Interviewer: The target is a bacterial phytanoyl-CoA dioxygenase: MIYDNTTRTFNCSPTLNDNQILDFCKRGHLILPAVVPDDINQRTCDYLEGKIPANPSFIPHGMNQTQLDRIRRSHEPSTIFLEEWFIEYVLLNESLIGIMRSLLGKNVGLPILASHHKVKCPSEAQQWHHDADCIFGPELNFLEVFYFPQDTPAELGPTELLPGSHITHTDCKPEDKGILSEGPAGTLGIHHQSILHRCGKSTKTGLRHMLKYNY

The starting minibinder is: MKGLSPAQRHVVDARQRYIRVVHELAMAVVRAVLENGLSDGEINALLDEMERLQREEERRYAEAVR

A model of the two together, with the target as the first chain:
């Protein structure tokens, strides 16, 4: 693997064969369970929660809720893409980059913007949707990744996807079911930009983090 | 998928600078609170200064991408 930090691009050997590439073009979706190390997953959660070293509480000692809210409003989740440990173990993950090389070609660019989904569970499922300005078809112009830095079983409402729905505009009824991106901490979900998806219903109490970003 | 044009690179670099500075200001306040026994008034003063500097950096970012 060769990473150019000036351009934020990488090259490596492709890892998918032709049948696997064709399968991805048909389904628009691939899950890599538990490929990010647990210490990195914990560090990601700590980073996203603005925690202070040595005291991994969600609320730092000595600040009240109003003061914490002022800190949180200034937090920009894309700052994590500047962290060398996040680049190395998450963005350039050894299980991921060969797949990206196989699907996107040479000189793959790293993500520059993150969406941080922070869900207080339990919650209702979202409506099924395609992302805005998506381009339907089997062609791969860029790929979205959903990173779950914590255990996300079905009860915490992980992202639900409808395989094949990226080819043409697709609608689903609220009761229709797709594939849940459930899994242990460190799961990466890779999907086509246009795939129909939603945040699944959650039935368990908890706080669920997910980072969404594009290669 | 290709590398960025010079104009696209300029916007990306300006965005990355903005993101870094905003984050570092917030973390400086958090570290100060943890390392010192600050009163609510002192914490609010640090947060006021943090937000002022963040607004200045936001203005610089907006000017850089015009």
């Amino acid at each position: 693997m060769i990473y150019d930090n000036t351009t934020r691009t990488f090259n490596c050997s492709p890892t998918l064969n032709d049948n696997q590439i064709l399968d991805f073009c048909k389904r628009g979706h691939l899950i890599l369970p538990a490929v990010v190390p647990d210490d990195i997953n914990q560090r990601t959660c700590d980073y996203l929660e603005g925690k202070i070293p040595a005291n991994p509480s969600f609320i730092p000692h000595g600040m009240n809720q109003t003061q914490l809210d002022r800190i949180r409003r200034s937090h920009e989740p894309s700052t994590i893409f500047l962290e060398e440990w996040f680049i190395e173990y998450v963005l350039l993950n050894e299980s991921l980059i060969g797949i990206m090389r196989s699907l996107l070609g040479k000189n793959v660019g790293l993500p520059i913007l993150a969406s941080h989904h922070k869900v207080k569970c339990p919650s209702e499922a979202q409506q099924w949707h395609h992302d805005a300005d998506c381009i339907f078809g089997p062609e791969l112009n860029f790929l979205e990744v959903f990173y779950f830095p914590q255990d996300t079983p079905a009860e915490l409402g992980p992202t639900e996807l409808l395989p094949g729905s990226h080819i043409t505009h697709t609608d689903c009824k609220p009761e229709d079911k797709g594939i849940l991106s459930e899994g242990p901490a460190g799961t990466l979900g890779i999907h086509h930009q246009s795939i129909l998806h939603r945040c699944g219903k959650s039935t368990k109490t908890g706080l669920r983090h997910m980072l969404k970003y594009n290669y | 998928m290709k590398g960025l044009s010079p104009a696209q690179r300029h916007v990306v670099d300006a965005r990355q600078r903005y993101i870094r500075v905003v984050h570092e200001l917030a973390m400086a306040v958090v570290r100060a609170v943890l390392e010192n026994g600050l009163s609510d008034g002192e914490i609010n003063a640090l947060l006021d200064e943090m937000e002022r500097l963040q607004r200045e950096e936001e203005r610089r970012y907006a000017e850089a991408v015009r």

Designer: All structures and binding outcomes here are predictions, with no experimental measurements behind them.

Interviewer: The first mutant combines H23Y in the binder's first helix with D48E and Q54H in its second. The starting design has no reliable placement, so the old residues have no known partners. What's the predicted binding outcome?

Designer: A reduction. The mutant doesn't settle on the target either, so contacts can't explain the decline.

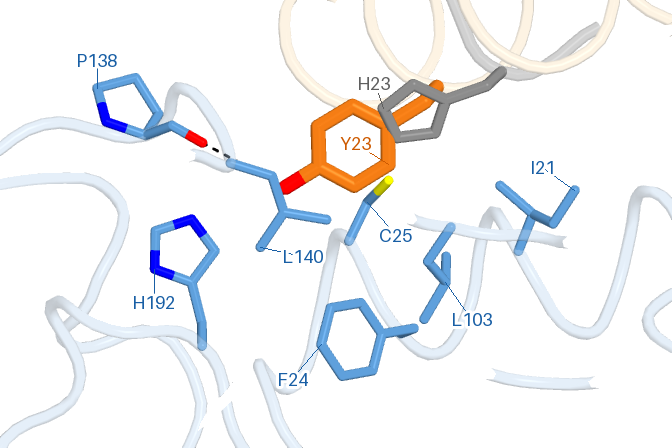
H23Y near target Phe24, Leu140 and His192, with the old binder overlaid on the new pose: old side chain gray, new orange, target residues blue. Each close-up shows one of several predicted models, with close polar atoms joined by dashes; the description keeps to bonds found in a majority of the models.

Interviewer: Is I43T, at another second-helix residue with no established partner, likely to harm binding?

Designer: No, it's likely very beneficial, and this becomes the parent. The binder now docks convincingly, with Thr43 against target Met63 and Gln67. A smaller, partly polar side chain may suit that mixed surface, though one local contact hardly explains so large a gain.

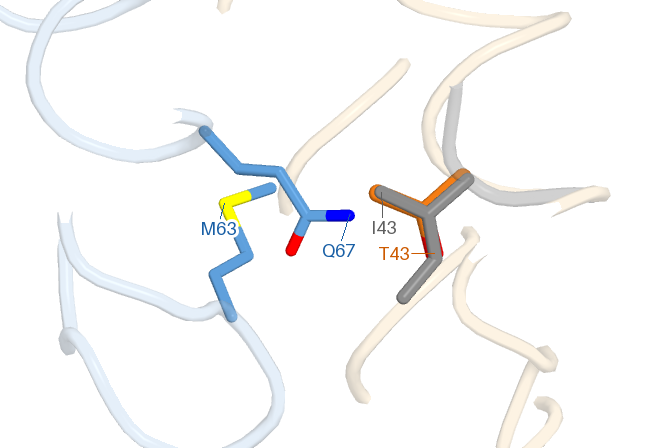
I43T with target Met63 and Gln67, the old binder overlaid on the new pose.

Interviewer: Binder Met1, in the opening loop, rests on target Glu84, Ile87 and Glu88. How does M1F look for binding?

Designer: Poor; predicted binding deteriorates sharply. Phe1 finds no stable partner and the binder shifts. Its Leu4 loses target Phe10 and Leu92, and its Gln8 also leaves Phe10. Perhaps a rigid ring can't follow the surface as methionine does.

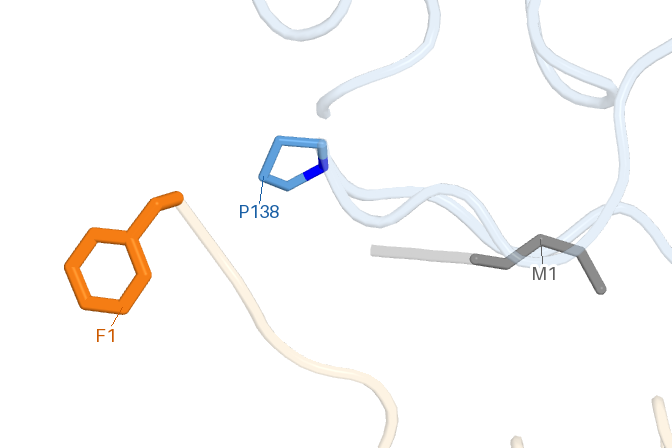
M1F with target Pro138, the old binder overlaid on the new pose.

Interviewer: In the parent, that Leu4 sits against target Phe10 and Leu92. What outcome is predicted for L4M?

Designer: A large reduction, with no dependable docking left. Both residues are hydrophobic, so the patch probably prefers leucine's compact, branched shape.

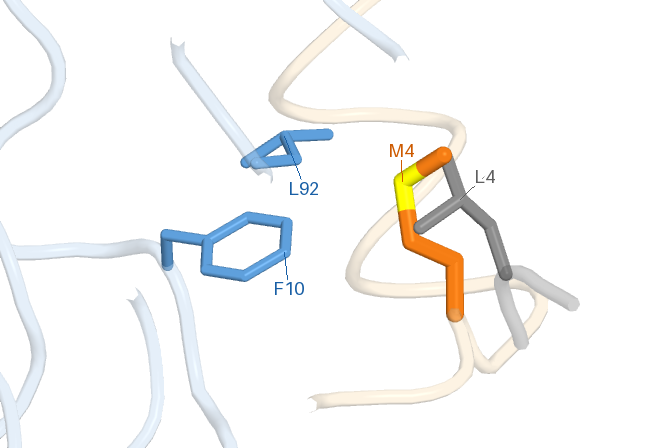
L4M overlaid on the parent's pose, with target Phe10 and Leu92.

Interviewer: Binder Tyr61, in the second helix, only grazes target Thr7. Is Y61H likely to be harmful?

Designer: Yes, likely very harmful. The placement becomes uncertain, which that faint contact doesn't explain. The larger ring might help support the binder's own fold.

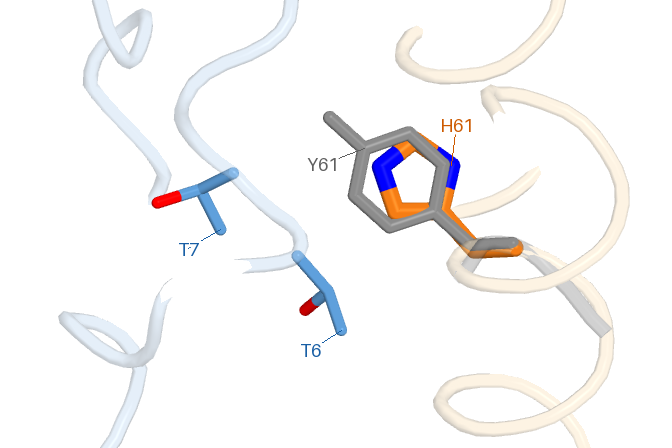
Y61H overlaid on the parent's pose, with target Thr6 and Thr7.

Interviewer: Leu47, on the same helix, nestles against target Gln67, Arg70 and Ile71. How does L47D look?

Designer: Poor; computed binding falls steeply and no clear pose remains. Despite the nearby arginine, this site probably needs nonpolar bulk against Ile71 and the carbon stems of its neighbours.

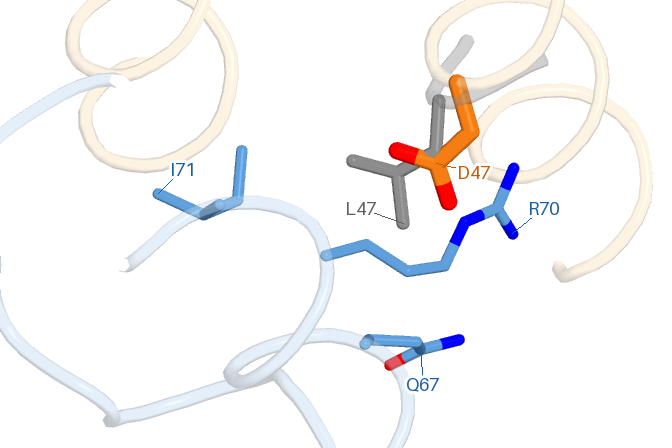
L47D overlaid on the parent's pose, with target Gln67, Arg70 and Ile71.

Interviewer: Further along, binder Gln54 hydrogen-bonds to target Ser74. What's the modelled outcome of Q54M?

Designer: A large reduction, and the binder has no settled position. Methionine has similar reach but lacks the amide, so losing the hydrogen bond is a plausible cause.

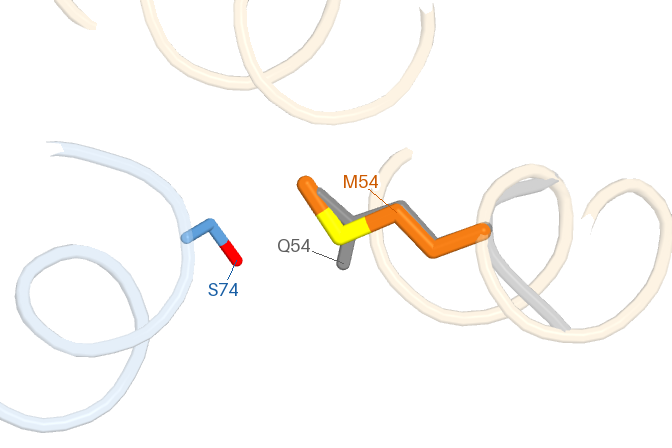
Q54M overlaid on the parent's pose, with target Ser74.

Interviewer: Back to binder Leu47 and its partners, target Gln67, Arg70 and Ile71. Is L47A likely to hurt?

Designer: Yes, a severe loss is predicted, again without reliable docking. Alanine adds no charge and suits helices, which suggests that removing leucine's bulk is damaging in itself.

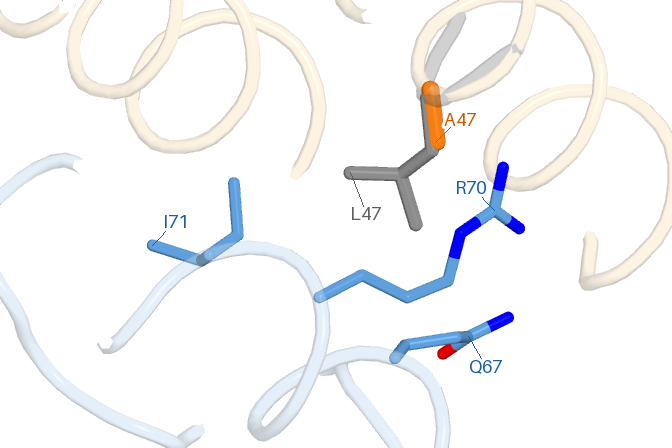
L47A overlaid on the parent's pose, with target Gln67, Arg70 and Ile71.

Interviewer: How do Y18R, E51D and V65R look together? First-helix Tyr18 touches target Ile112. On the second helix, Glu51 forms a salt bridge with target Arg70, and Val65 touches target Thr9.

Designer: Poor; predicted binding is far weaker and the pose is unresolved. The arginines put charge into packing positions, and aspartate shortens the reach toward Arg70. Any of these could be responsible.

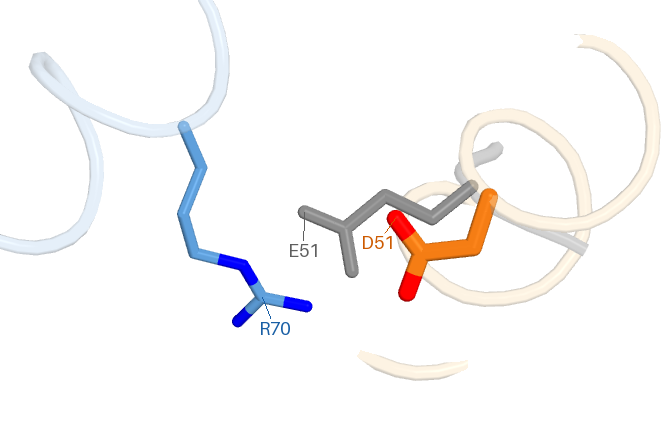
E51D overlaid on the parent's pose, with target Arg70.

Interviewer: Binder Ile19, in the first helix, lies against target Leu82 and Ile112. What's the expected outcome of I19Y?

Designer: A large reduction, with no trustworthy placement. Tyrosine may be too bulky for the space between those hydrophobic side chains.

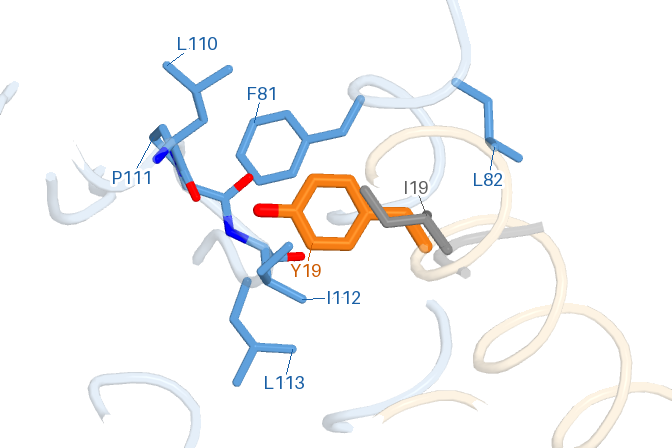
I19Y overlaid on the parent's pose, with target Phe81, Leu82, Ile112 and neighbours.

Interviewer: A turn earlier, binder Gln16 hydrogen-bonds to the backbone of target Phe81 and touches Ile87. Is Q16K likely to be harmful?

Designer: No, likely beneficial, and it joins I43T in the parent. Lys16 lies along target Leu82 and Ile87 and forms a salt bridge with Glu84. That pairing of a greasy stem and a charged tip probably outweighs the lost hydrogen bond.

Elsewhere, binder Ile19 gains target Phe81, and binder Arg20 gains Leu82. There are apparent costs too: binder Asp13 approaches the like-charged Glu84, while binder His23 and Val30 leave target His75 and Phe58, respectively.

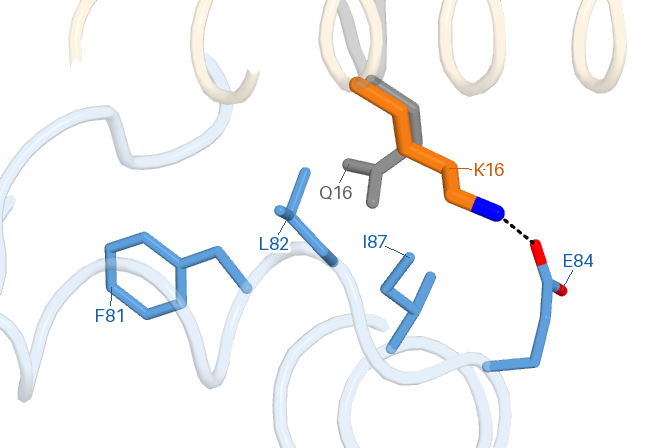
Q16K with target Phe81, Leu82, Glu84 and Ile87.

Interviewer: How do R15M, E58R and A62E look together? First-helix Arg15 hydrogen-bonds to the backbone of target Leu110 and Pro111 and touches Leu110 and Ile112. In the second helix, Glu58 has no lasting partner, and Ala62 brushes target Thr6.

Designer: Promising: predicted binding improves, and all three enter the parent. Met15 settles among target Phe81, Ile87, Leu91 and Leu110, a hydrophobic cluster that should suit it. Arg58 meets target Ile112, while Glu62 just skims Thr7. Binder Val11 also gains Leu110, and Tyr61 gains Ile112. Better nonpolar packing is a plausible reason, but no single mutation can take the credit.

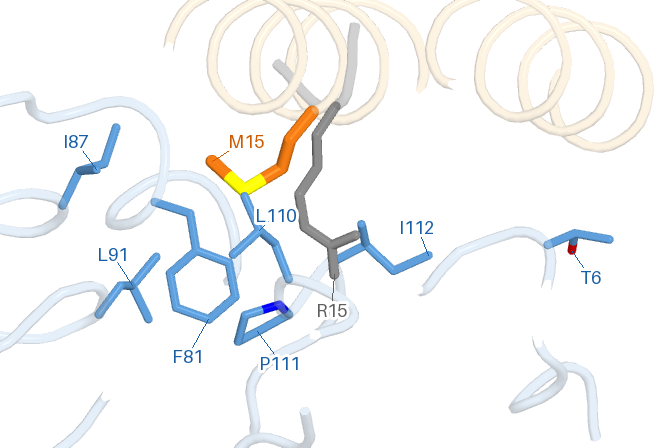
R15M with target Phe81, Ile87, Leu91, Leu110, Pro111 and Ile112.

Interviewer: What's predicted for M15Q, V30M and L47I combined? Met15 occupies that cluster, first-helix Val30 touches target Ile71, and Leu47 still meets Gln67, Arg70 and Ile71.

Designer: A reduction. Gln15 takes up the contacts arginine had, including the backbone hydrogen bonds, and abandons target Phe81, Ile87 and Leu91. Met30 adds target Pro60 and His75, and Ile47 keeps leucine's partners. Binder Val11, Val33 and Arg58 lose target Leu110, Gly62 and Ile112, respectively. Leaving the cluster may be the main cost, though this mutant doesn't isolate it.

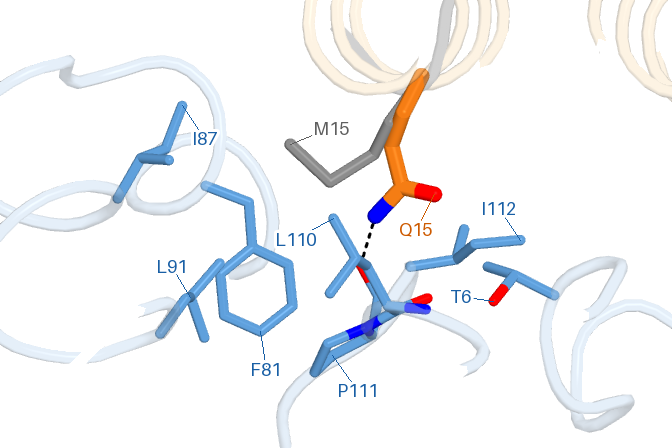
M15Q with target Phe81, Ile87, Leu91, Leu110, Pro111 and Ile112.

Interviewer: Binder Leu34, late in the first helix, leans on target His61. Is L34M likely to harm binding?

Designer: No, it's likely neutral, so the parent stays. Met34 touches target Pro60 instead, and binder Val30 picks up Phe58 and Pro60. This edge of the interface seems to accept either hydrophobic shape.

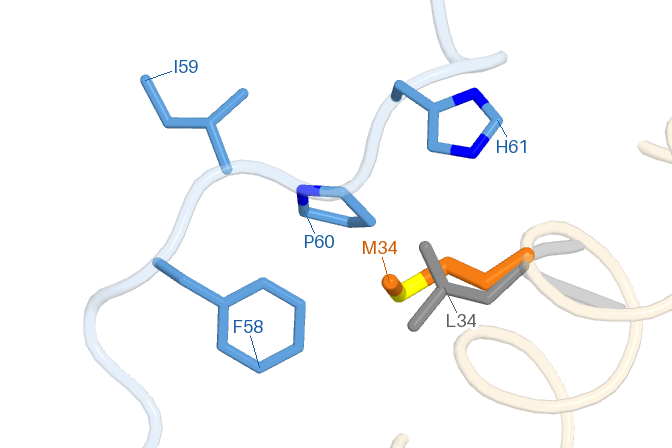
L34M with target Phe58, Ile59, Pro60 and His61.

Interviewer: With binder Met15 among target Phe81, Ile87, Leu91 and Leu110, how does M15F look?

Designer: Poor; predicted binding deteriorates greatly. Phe15 keeps those partners and adds target Pro111, and binder Val30 gains Pro60. But binder Leu4 loses target Leu92, and Val11 loses Thr9 and Leu110. The stiff ring may fit only by prying the neighbouring segment away.

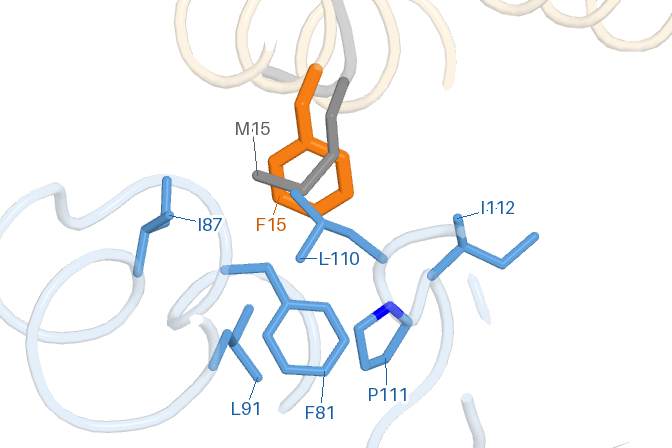
M15F with target Phe81, Ile87, Leu91, Leu110, Pro111 and Ile112.

Interviewer: Which design comes out best overall?

Designer: The parent carrying R15M, Q16K, I43T, E58R and A62E. It has a well-defined modelled interface and is predicted to bind far better than the start.

Its sequence is: MKGLSPAQRHVVDAMKRYIRVVHELAMAVVRAVLENGLSDGETNALLDEMERLQREERRRYEEAVR

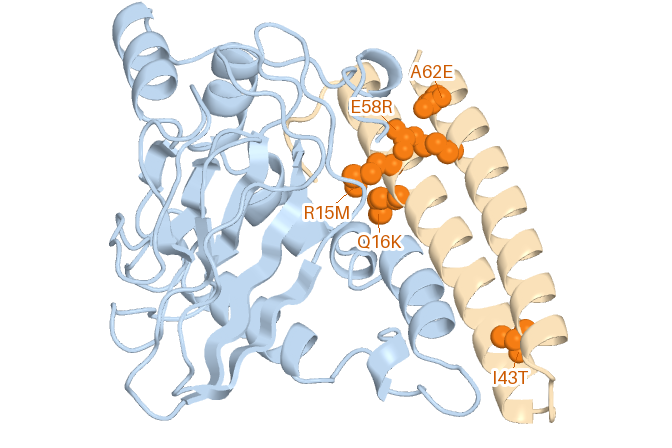
The final complex, with the target pale blue, the binder pale orange and side chains that differ from the start as orange spheres.

Interviewer: What does this target want from a binder?

Designer: The predictions favor closely fitted aliphatic side chains in the opening loop and first helix. That means Met1 on target Ile87 and Glu88, Leu4 on Phe10 and Leu92, flexible Met15 in the cluster around Phe81 and Leu110, and Ile19 between Leu82 and Ile112. Beside them, they favor a long, positive residue at binder position 16, facing target Glu84.

On the second helix, they favor small, polar Thr43 by target Met63 and Gln67, leucine's bulk at 47 against Ile71, and Gln54's hydrogen bond to Ser74. Binder Asp48 and Glu51 pair with target Arg70, and Tyr61 is worth keeping beside Ile112.

They argue against aromatic replacements at binder positions 1, 15 and 19, small or acidic residues at 47, and methionine at 4 or 54. Position 34 is more forgiving, but elsewhere even a hydrophobic substitute seems to need the right shape.